# Editing a minibinder against a Negativicutes helix-turn-helix protein

The target is a DNA-binding helix-turn-helix protein from Negativicutes.

Target sequence: MKTWDDYKRHVKDISDQDRRNMEEIEEAAAIVASLIRRRQELGLSQRALAERCGIPQSSVVRMETMKTRPKLDTLIKITQALNLKLQLTVPAS

Starting minibinder: SPFDELDEEGQLAVLGLVRSRERSANKAIANGESRSVIRSKLKRLRKLIEYFSPDGKNPDIRDIYKRVLELEKKYSQ

The two are predicted to dock like this:
């Protein structure tokens, strides 16, 4: 069975830029996964979420498929519509 | 397929990487970079897709796979 971790082990000797890019994408994927789960918990369709946010449904679909990266103001609208707060944390040293 | 066996976060990470590499290839084409650079970027994208969807038929990736194969053919000369 192939996993994301298996792929990461498979791709050896990547550049520092590729590594940072993959880490950025992994973090974005975790955020998007959390937004999808929260939307489903609230029983909202993608259309219903878009209506709450005042944004096109296509914007929600593209975000949830990783096709686009939303602007900060769009992300804030989405999190508010999902009754979430964005917070920044300092990693443990 | 290996893609279908991933959890949601893993599937999103793969989709994100596939789309990032497609954007990089398209930018190289738009910027008029050398055919060698463009071919290398397309090959990296194709191999990533084939790692997770070896039959090339995963519906979330299929349209991208078709586009990369067409572009590789175009830049093979």
């Amino acid at each position: 069975m192939k996993t994301w971790d298996d792929y990461k082990r498979h791709v050896k000797d990547i550049s520092d830029q590729d590594r940072r890019n993959m880490e950025e994408i992994e973090e974005a994927a975790a955020i998007v996964a959390s937004l999808i789960r929260r939307r489903q918990e609230l029983g909202l369709s993608q259309r219903a979420l878009a209506e709450r946010c005042g944004i096109p449904q296509s914007s929600v679909v593209r975000m949830e498929t990783m096709k686009t990266r939303p602007k900060l103001d769009t992300l804030i609208k989405i999190t508010q519509a999902l009754n979430l707060k964005l917070q920044l944390t300092v990693p443990a040293s | 397929s290996p893609f279908d066996e991933l959890d949601e976060e893993g599937q999103l990470a793969v989709l994100g990487l596939v789309r990032s590499r497609e954007r990089s290839a398209n930018k190289a084409i738009a910027n008029g970079e050398s055919r060698s650079v463009i071919r290398s970027k397309l090959k990296r994208l194709r191999k990533l897709i084939e790692y997770f969807s070896p039959d090339g038929k995963n519906p979330d990736i299929r349209d991208i796979y078709k586009r990369v194969l067409e572009l590789e053919k175009k830049y093979s000369q």

All structures and binding outcomes described here are predicted rather than measured.

## L12E, A13F and R23E

For the variant carrying L12E, A13F and R23E, predicted binding strength shrinks sharply. In the starting binder's first helix, L12 lies against target A29, V32, A33 and M66, A13 meets target W4, and R23 sits near the like-charged target R69. The variant cannot be placed reliably on the target. A charge in a nonpolar patch or crowding at W4 could be responsible, but the edits cannot be separated. The starting design remains the incumbent.

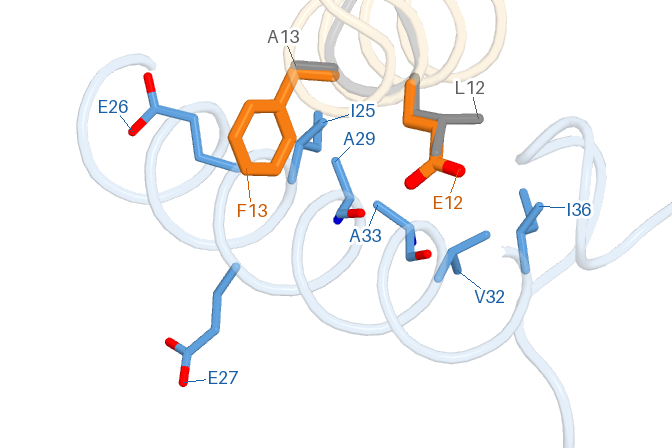
A13F and L12E overlaid on the earlier pose near target A29, V32 and A33, with old side chains gray, new ones orange and target residues blue. Only one of the repeated predictions is pictured each time, with dashes for its possible hydrogen bonds; a bond that most other predictions lack is treated as absent in the text.

## R19E, Y51W and F52L

The main point about R19E, Y51W and F52L is that together they weaken the modelled interaction. In helix 1, position 19 keeps target K67 but loses its hydrogen bond to the target T65 backbone. In helix 2, position 51 trades target K2 and H10 for T3 and W4, while L52 gives up the phenylalanine's packing against target W4 and Y7. Lost aromatic packing is one possible cause among several.

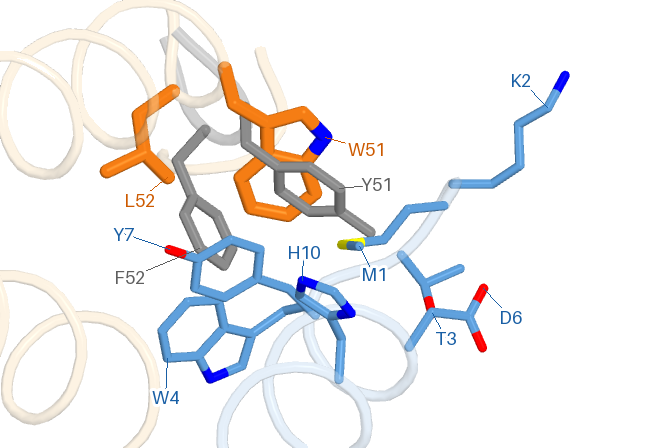
Y51W and F52L beside target K2, W4, Y7 and H10.

## L12I

L12I weakens predicted binding to the target. Isoleucine touches the same target residues as leucine, A29, V32, A33 and M66, and binder E9 adds target A33, so the contacts alone do not explain the loss. Isoleucine branches closer to the backbone and may suit this patch, or the helix itself, less well.

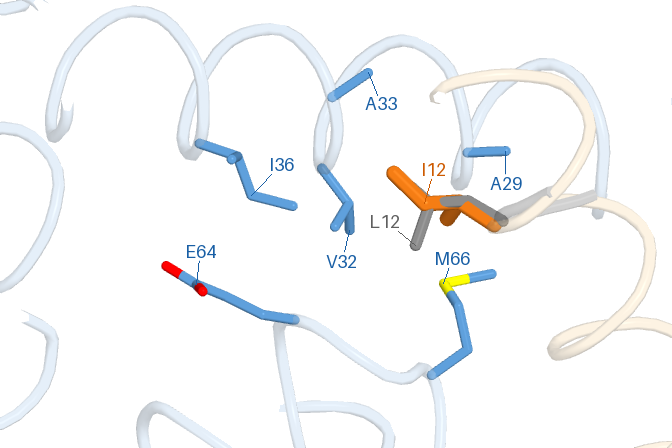
L12I among target A29, V32, A33 and M66.

## P2V, L15Y and Y51F

For P2V, L15Y and Y51F, the predicted outcome is a large loss of affinity. Position 2, in the binder's opening loop, still meets target K2, and position 15 in helix 1 still only grazes target T65 and M66. Position 51 loses its hydroxyl and its contact with target H10, while binder E5 leaves target M1. These modest changes do not identify a cause.

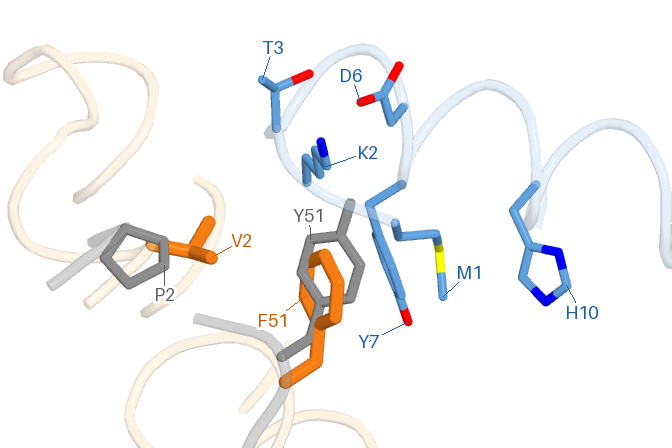
Y51F and P2V near target M1, K2, Y7 and H10.

## V14R

For the V14R variant, computed binding strength falls steeply. Binder V14, in helix 1, rests against target W4. Arginine keeps that contact and adds a hydrogen bond to the target K2 backbone. The cost of confining a long, charged side chain beside the tryptophan ring may outweigh the new bond.

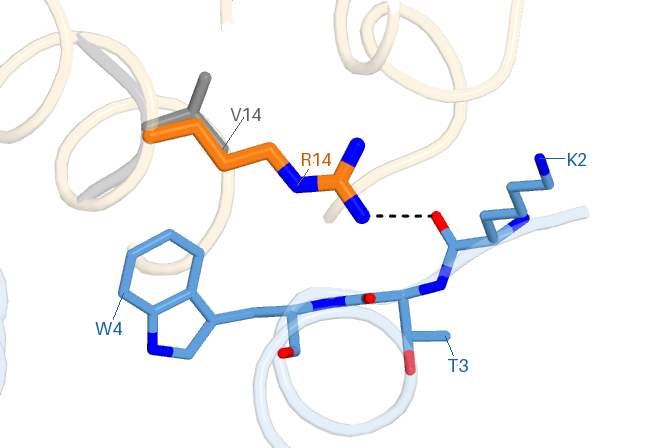
V14R beside target K2, T3 and W4.

## R19Y

The thing to know about R19Y is that it strengthens the predicted interaction. Tyrosine gives up the arginine's hydrogen bond to the target T65 backbone, but lies against target M66 as well as K67. Binder L12 also gains target T65, and binder R23 forms a hydrogen bond to the target K67 backbone. The ring plausibly offers a broader surface to the methionine and to the nonpolar stem of the lysine. This design becomes the incumbent, and R19Y is carried forward.

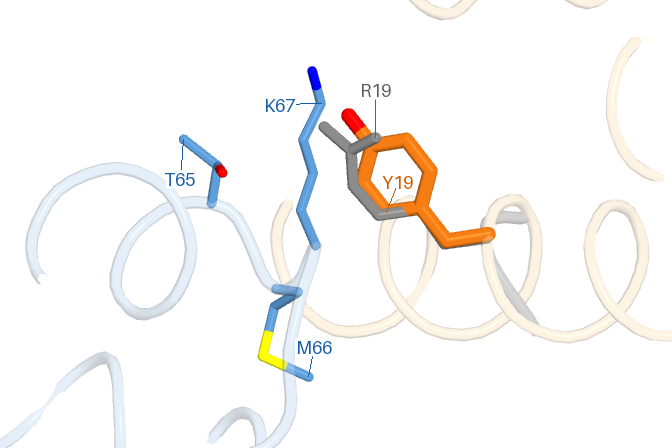
R19Y beside target T65, M66 and K67.

## R44Y

R44Y leaves predicted binding essentially unchanged. The salt bridge from this helix 2 position to target D18 disappears, and tyrosine only brushes target Y7, I14 and D18. Binder E8 meanwhile exchanges target I36 for a salt bridge with R37. Either the original bridge contributes little or the new one compensates. The incumbent keeps R44.

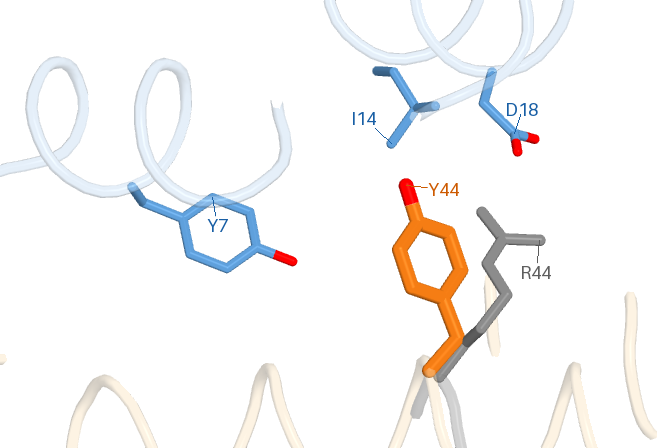
R44Y near target Y7, I14 and D18.

## G16M

For G16M, the expected result is a large drop in affinity. Glycine in helix 1 scarcely reaches target I25 and M66, whereas methionine presses against both, along with A28 and R69. However, binder L17 loses target Y7 and M22, and binder R23 loses its hydrogen bond. The added bulk probably prevents the helix from seating closely.

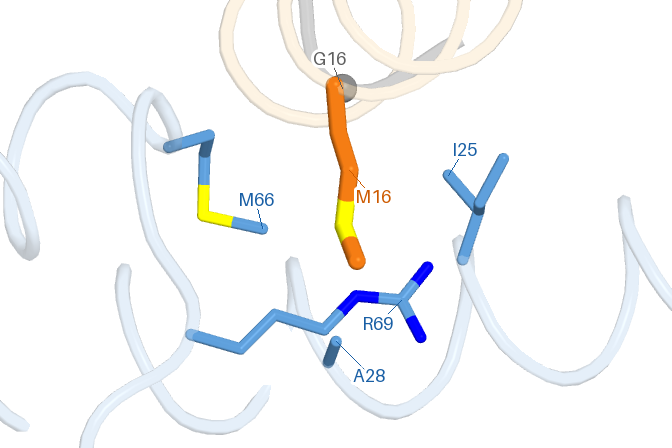
G16M among target I25, A28, M66 and R69.

## L12E

With L12E alone, modelled binding strength shrinks greatly. Leucine contacts target A29, V32, A33, T65 and M66, while glutamate finds no lasting partner and the binder shifts its pose. A carboxylate is costly to remove from water, and this largely nonpolar patch presumably offers little in return.

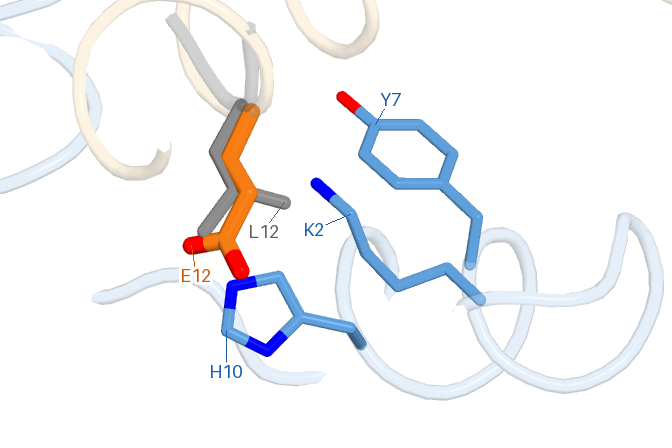
L12E, with the old binder overlaid on the new pose, and target K2, Y7 and H10.

## F52E

What matters about F52E is that it weakens the computed interaction. In the incumbent, F52 covers target K2, T3 and Y7. Glutamate keeps only Y7, to which it adds a hydrogen bond, and binder P2 and L6 lose their contacts with target K2 and T3. A polar bond seems a poor substitute for the ring's broad surface.

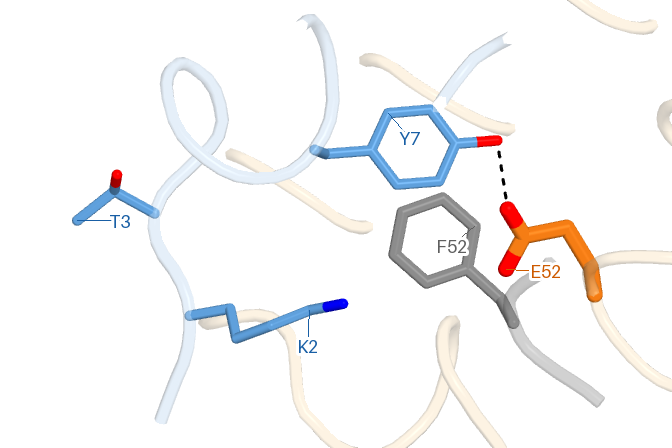
F52E beside target K2, T3 and Y7.

## G10D

G10D leaves modelled binding about where it is. Glycine at this helix 1 position has no stable target contact. Aspartate lies against target W4 and hydrogen-bonds to its backbone, but binder R23 loses its bond to target K67. The gains and losses may cancel, and the incumbent stands.

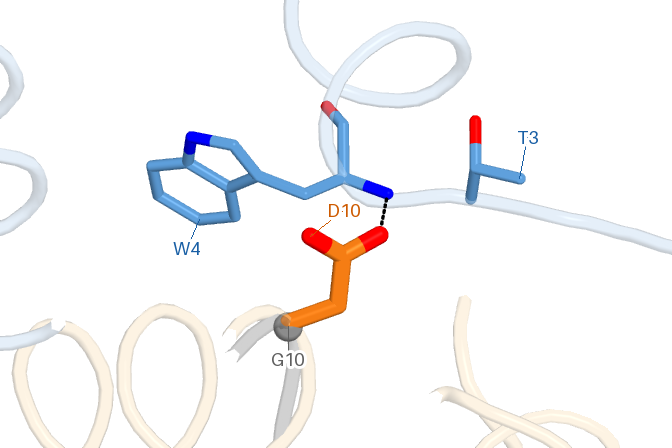
G10D beside target T3 and W4.

## E5Y

For E5Y, the prediction is a severe loss of affinity. Binder E5, in the opening loop, touches target M1. With tyrosine the pose shifts, the ring merely skims target T65, and binder P2, E8 and L17 lose target K2, I36 and Y7, respectively. The contacts do not reveal why this edit moves the binder.

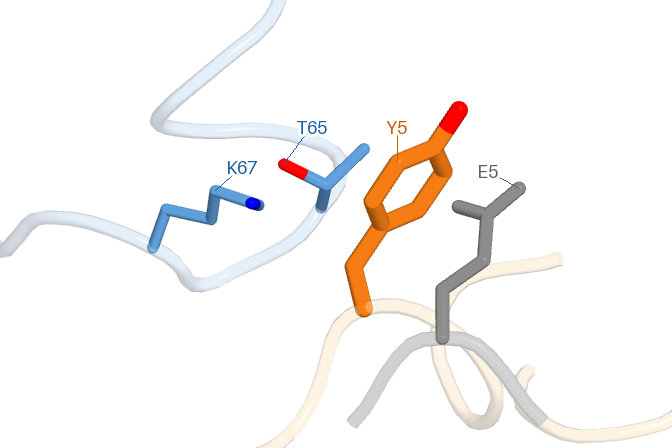
E5Y, with the old binder overlaid on the new pose, near target T65 and K67.

## K43R

For the K43R variant, predicted binding strength persists. Neither side chain at this helix 2 position holds a contact with the target, and the positive charge is conserved, which probably explains the indifference. The edit is not retained.

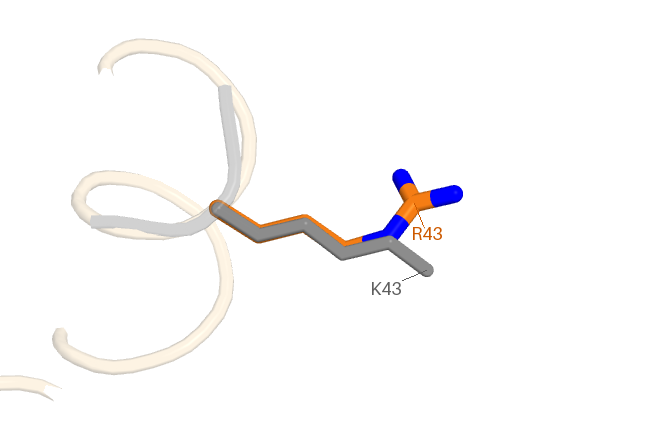
K43R, with no target residue close enough to draw.

## S40R, L42A and L45A

The finding for S40R, L42A and L45A is that they leave the predicted interaction much as it is. None of these helix 2 positions steadily engages the target before or after. Some contacts lapse elsewhere, including a salt bridge from binder D60 in helix 3 to target K67, which suggests that they are dispensable. The incumbent is unchanged.

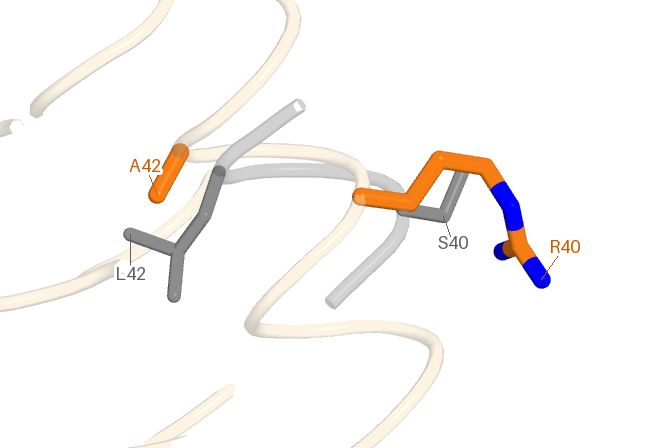
S40R and L42A, with no target residue near enough to show.

## L17A, F52L and D60N

L17A, F52L and D60N together greatly weaken predicted binding. Binder L17, in helix 1, spans target W4, Y7, M22 and I25, whereas alanine hardly reaches W4 and I25. Position 52 exchanges target K2, T3 and Y7 for W4, and the neutral N60 cannot keep the salt bridge to target K67. Reduced hydrophobic packing is a likely cause, although no edit is isolated.

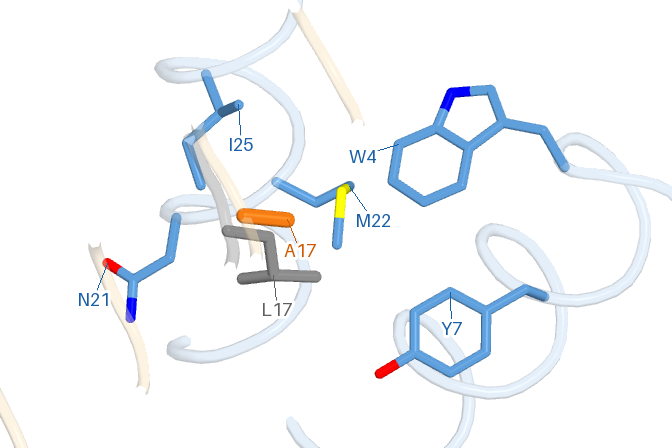
L17A among target W4, Y7, M22 and I25.

## E8L

For E8L, the computed outcome is no appreciable change in affinity. Glutamate, early in helix 1, touches target I36, and leucine extends this to A33 and R37. Binder E9 gains a salt bridge to target R37 but loses A30, and binder L12 and F52 lose target T65 and K2. Contacts appear to be redistributed without net benefit, so the incumbent stays.

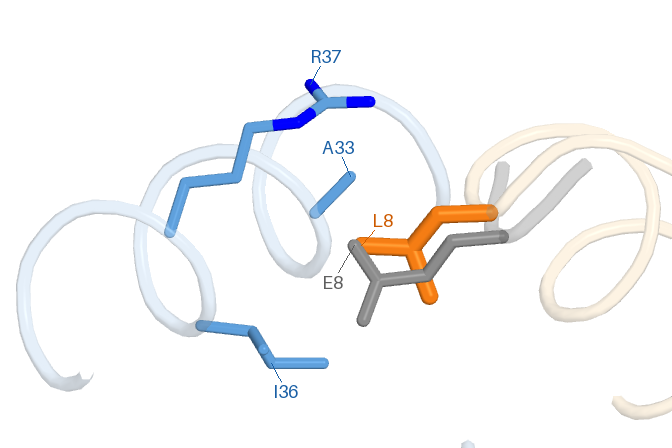
E8L beside target A33, I36 and R37.

## L6Y

For the L6Y variant, expected binding strength holds steady. Leucine in the opening loop meets target T3, and the larger tyrosine also reaches K2 and Y7. Binder P2 loses target K2, among other rearrangements, so the ring may largely replace existing packing. The edit is not adopted.

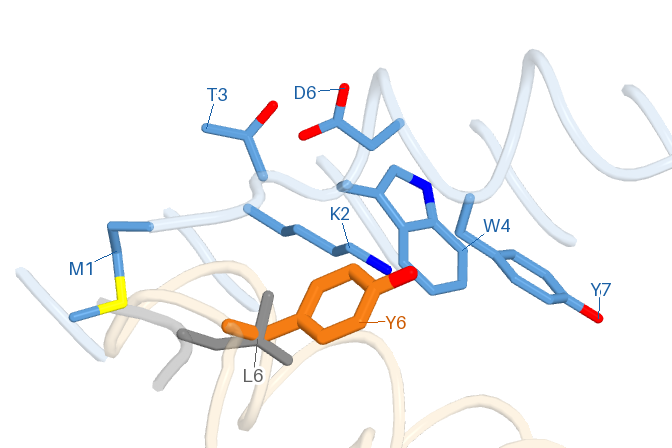
L6Y near target K2, T3 and Y7.

## L48F

The thing to note about L48F is that it leaves the modelled interaction about as strong. Leucine in helix 2 rests on target Y7, and phenylalanine adds W4. Binder L17 loses target Y7, however, suggesting that the two positions compete for the same surface. The incumbent keeps L48.

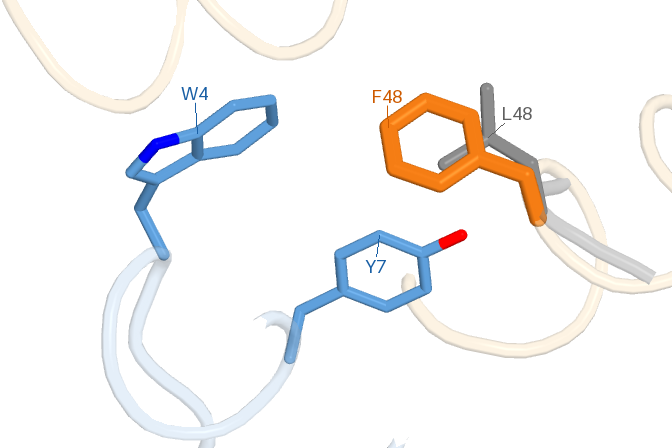
L48F beside target W4 and Y7.

## E8L, G10D and Y51K

E8L, G10D and Y51K together strengthen predicted binding. Binder L8 adds target A33 to I36, and binder D10 meets target W4 despite the nearby negative charge of target D5. Binder K51 keeps target Y7 but gives up the tyrosine's packing against K2 and H10, along with a backbone hydrogen bond to K2. Binder L6, L12 and L15 gain target W4, I36 and T65, respectively, as the opening loop releases target K2 and T3.

E8L and G10D are each about neutral alone, and Y51K is never tested alone, so the gain could come from the lysine or from the combination. All three edits are kept.

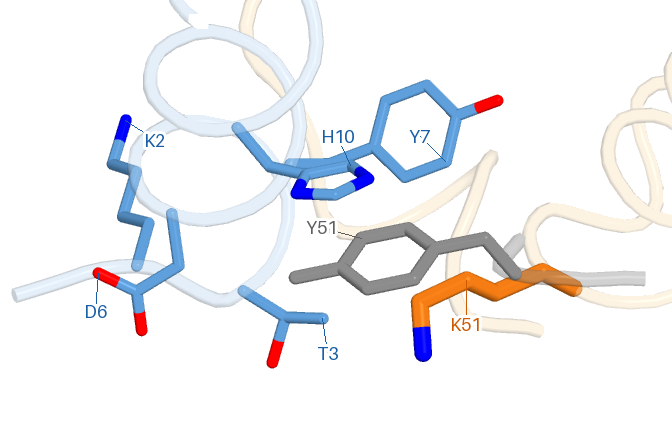
Y51K near target K2, Y7 and H10.

## The design with E8L, G10D, R19Y and Y51K

The best design overall carries these four edits. Its interface is modelled with confidence, and it is predicted to bind far better than the starting design.

Final sequence: SPFDELDLEDQLAVLGLVYSRERSANKAIANGESRSVIRSKLKRLRKLIEKFSPDGKNPDIRDIYKRVLELEKKYSQ

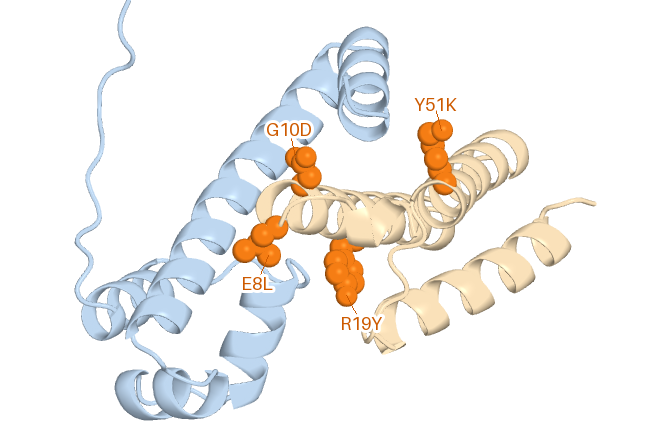
The whole final complex, with the target pale blue, the binder pale orange and the side chains of E8L, G10D, R19Y and Y51K as orange spheres.

## What this target wants from a binder

The predictions favor a closely seated first helix with a largely nonpolar face. At binder position 12, leucine suits the patch around target A29, V32, A33 and M66 better than isoleucine or glutamate. Valine at 14 is preferred to arginine beside target W4, glycine at 16 to methionine, and tyrosine at 19 to arginine against target M66 and K67. Binder L17 and F52 cover the region around target W4 and Y7 and appear to need large hydrophobic side chains, although the evidence for L17 comes only from combined edits.

Binder L8, D10 and K51 are favored as a set, while positions 6, 44 and 48 tolerate the substitutions tried. The predictions argue against new charges at binder positions 12, 14 and 52, bulk at 16 and tyrosine at 5. They also give little reason to pursue an extra hydrogen bond or contact at the expense of the existing hydrophobic fit.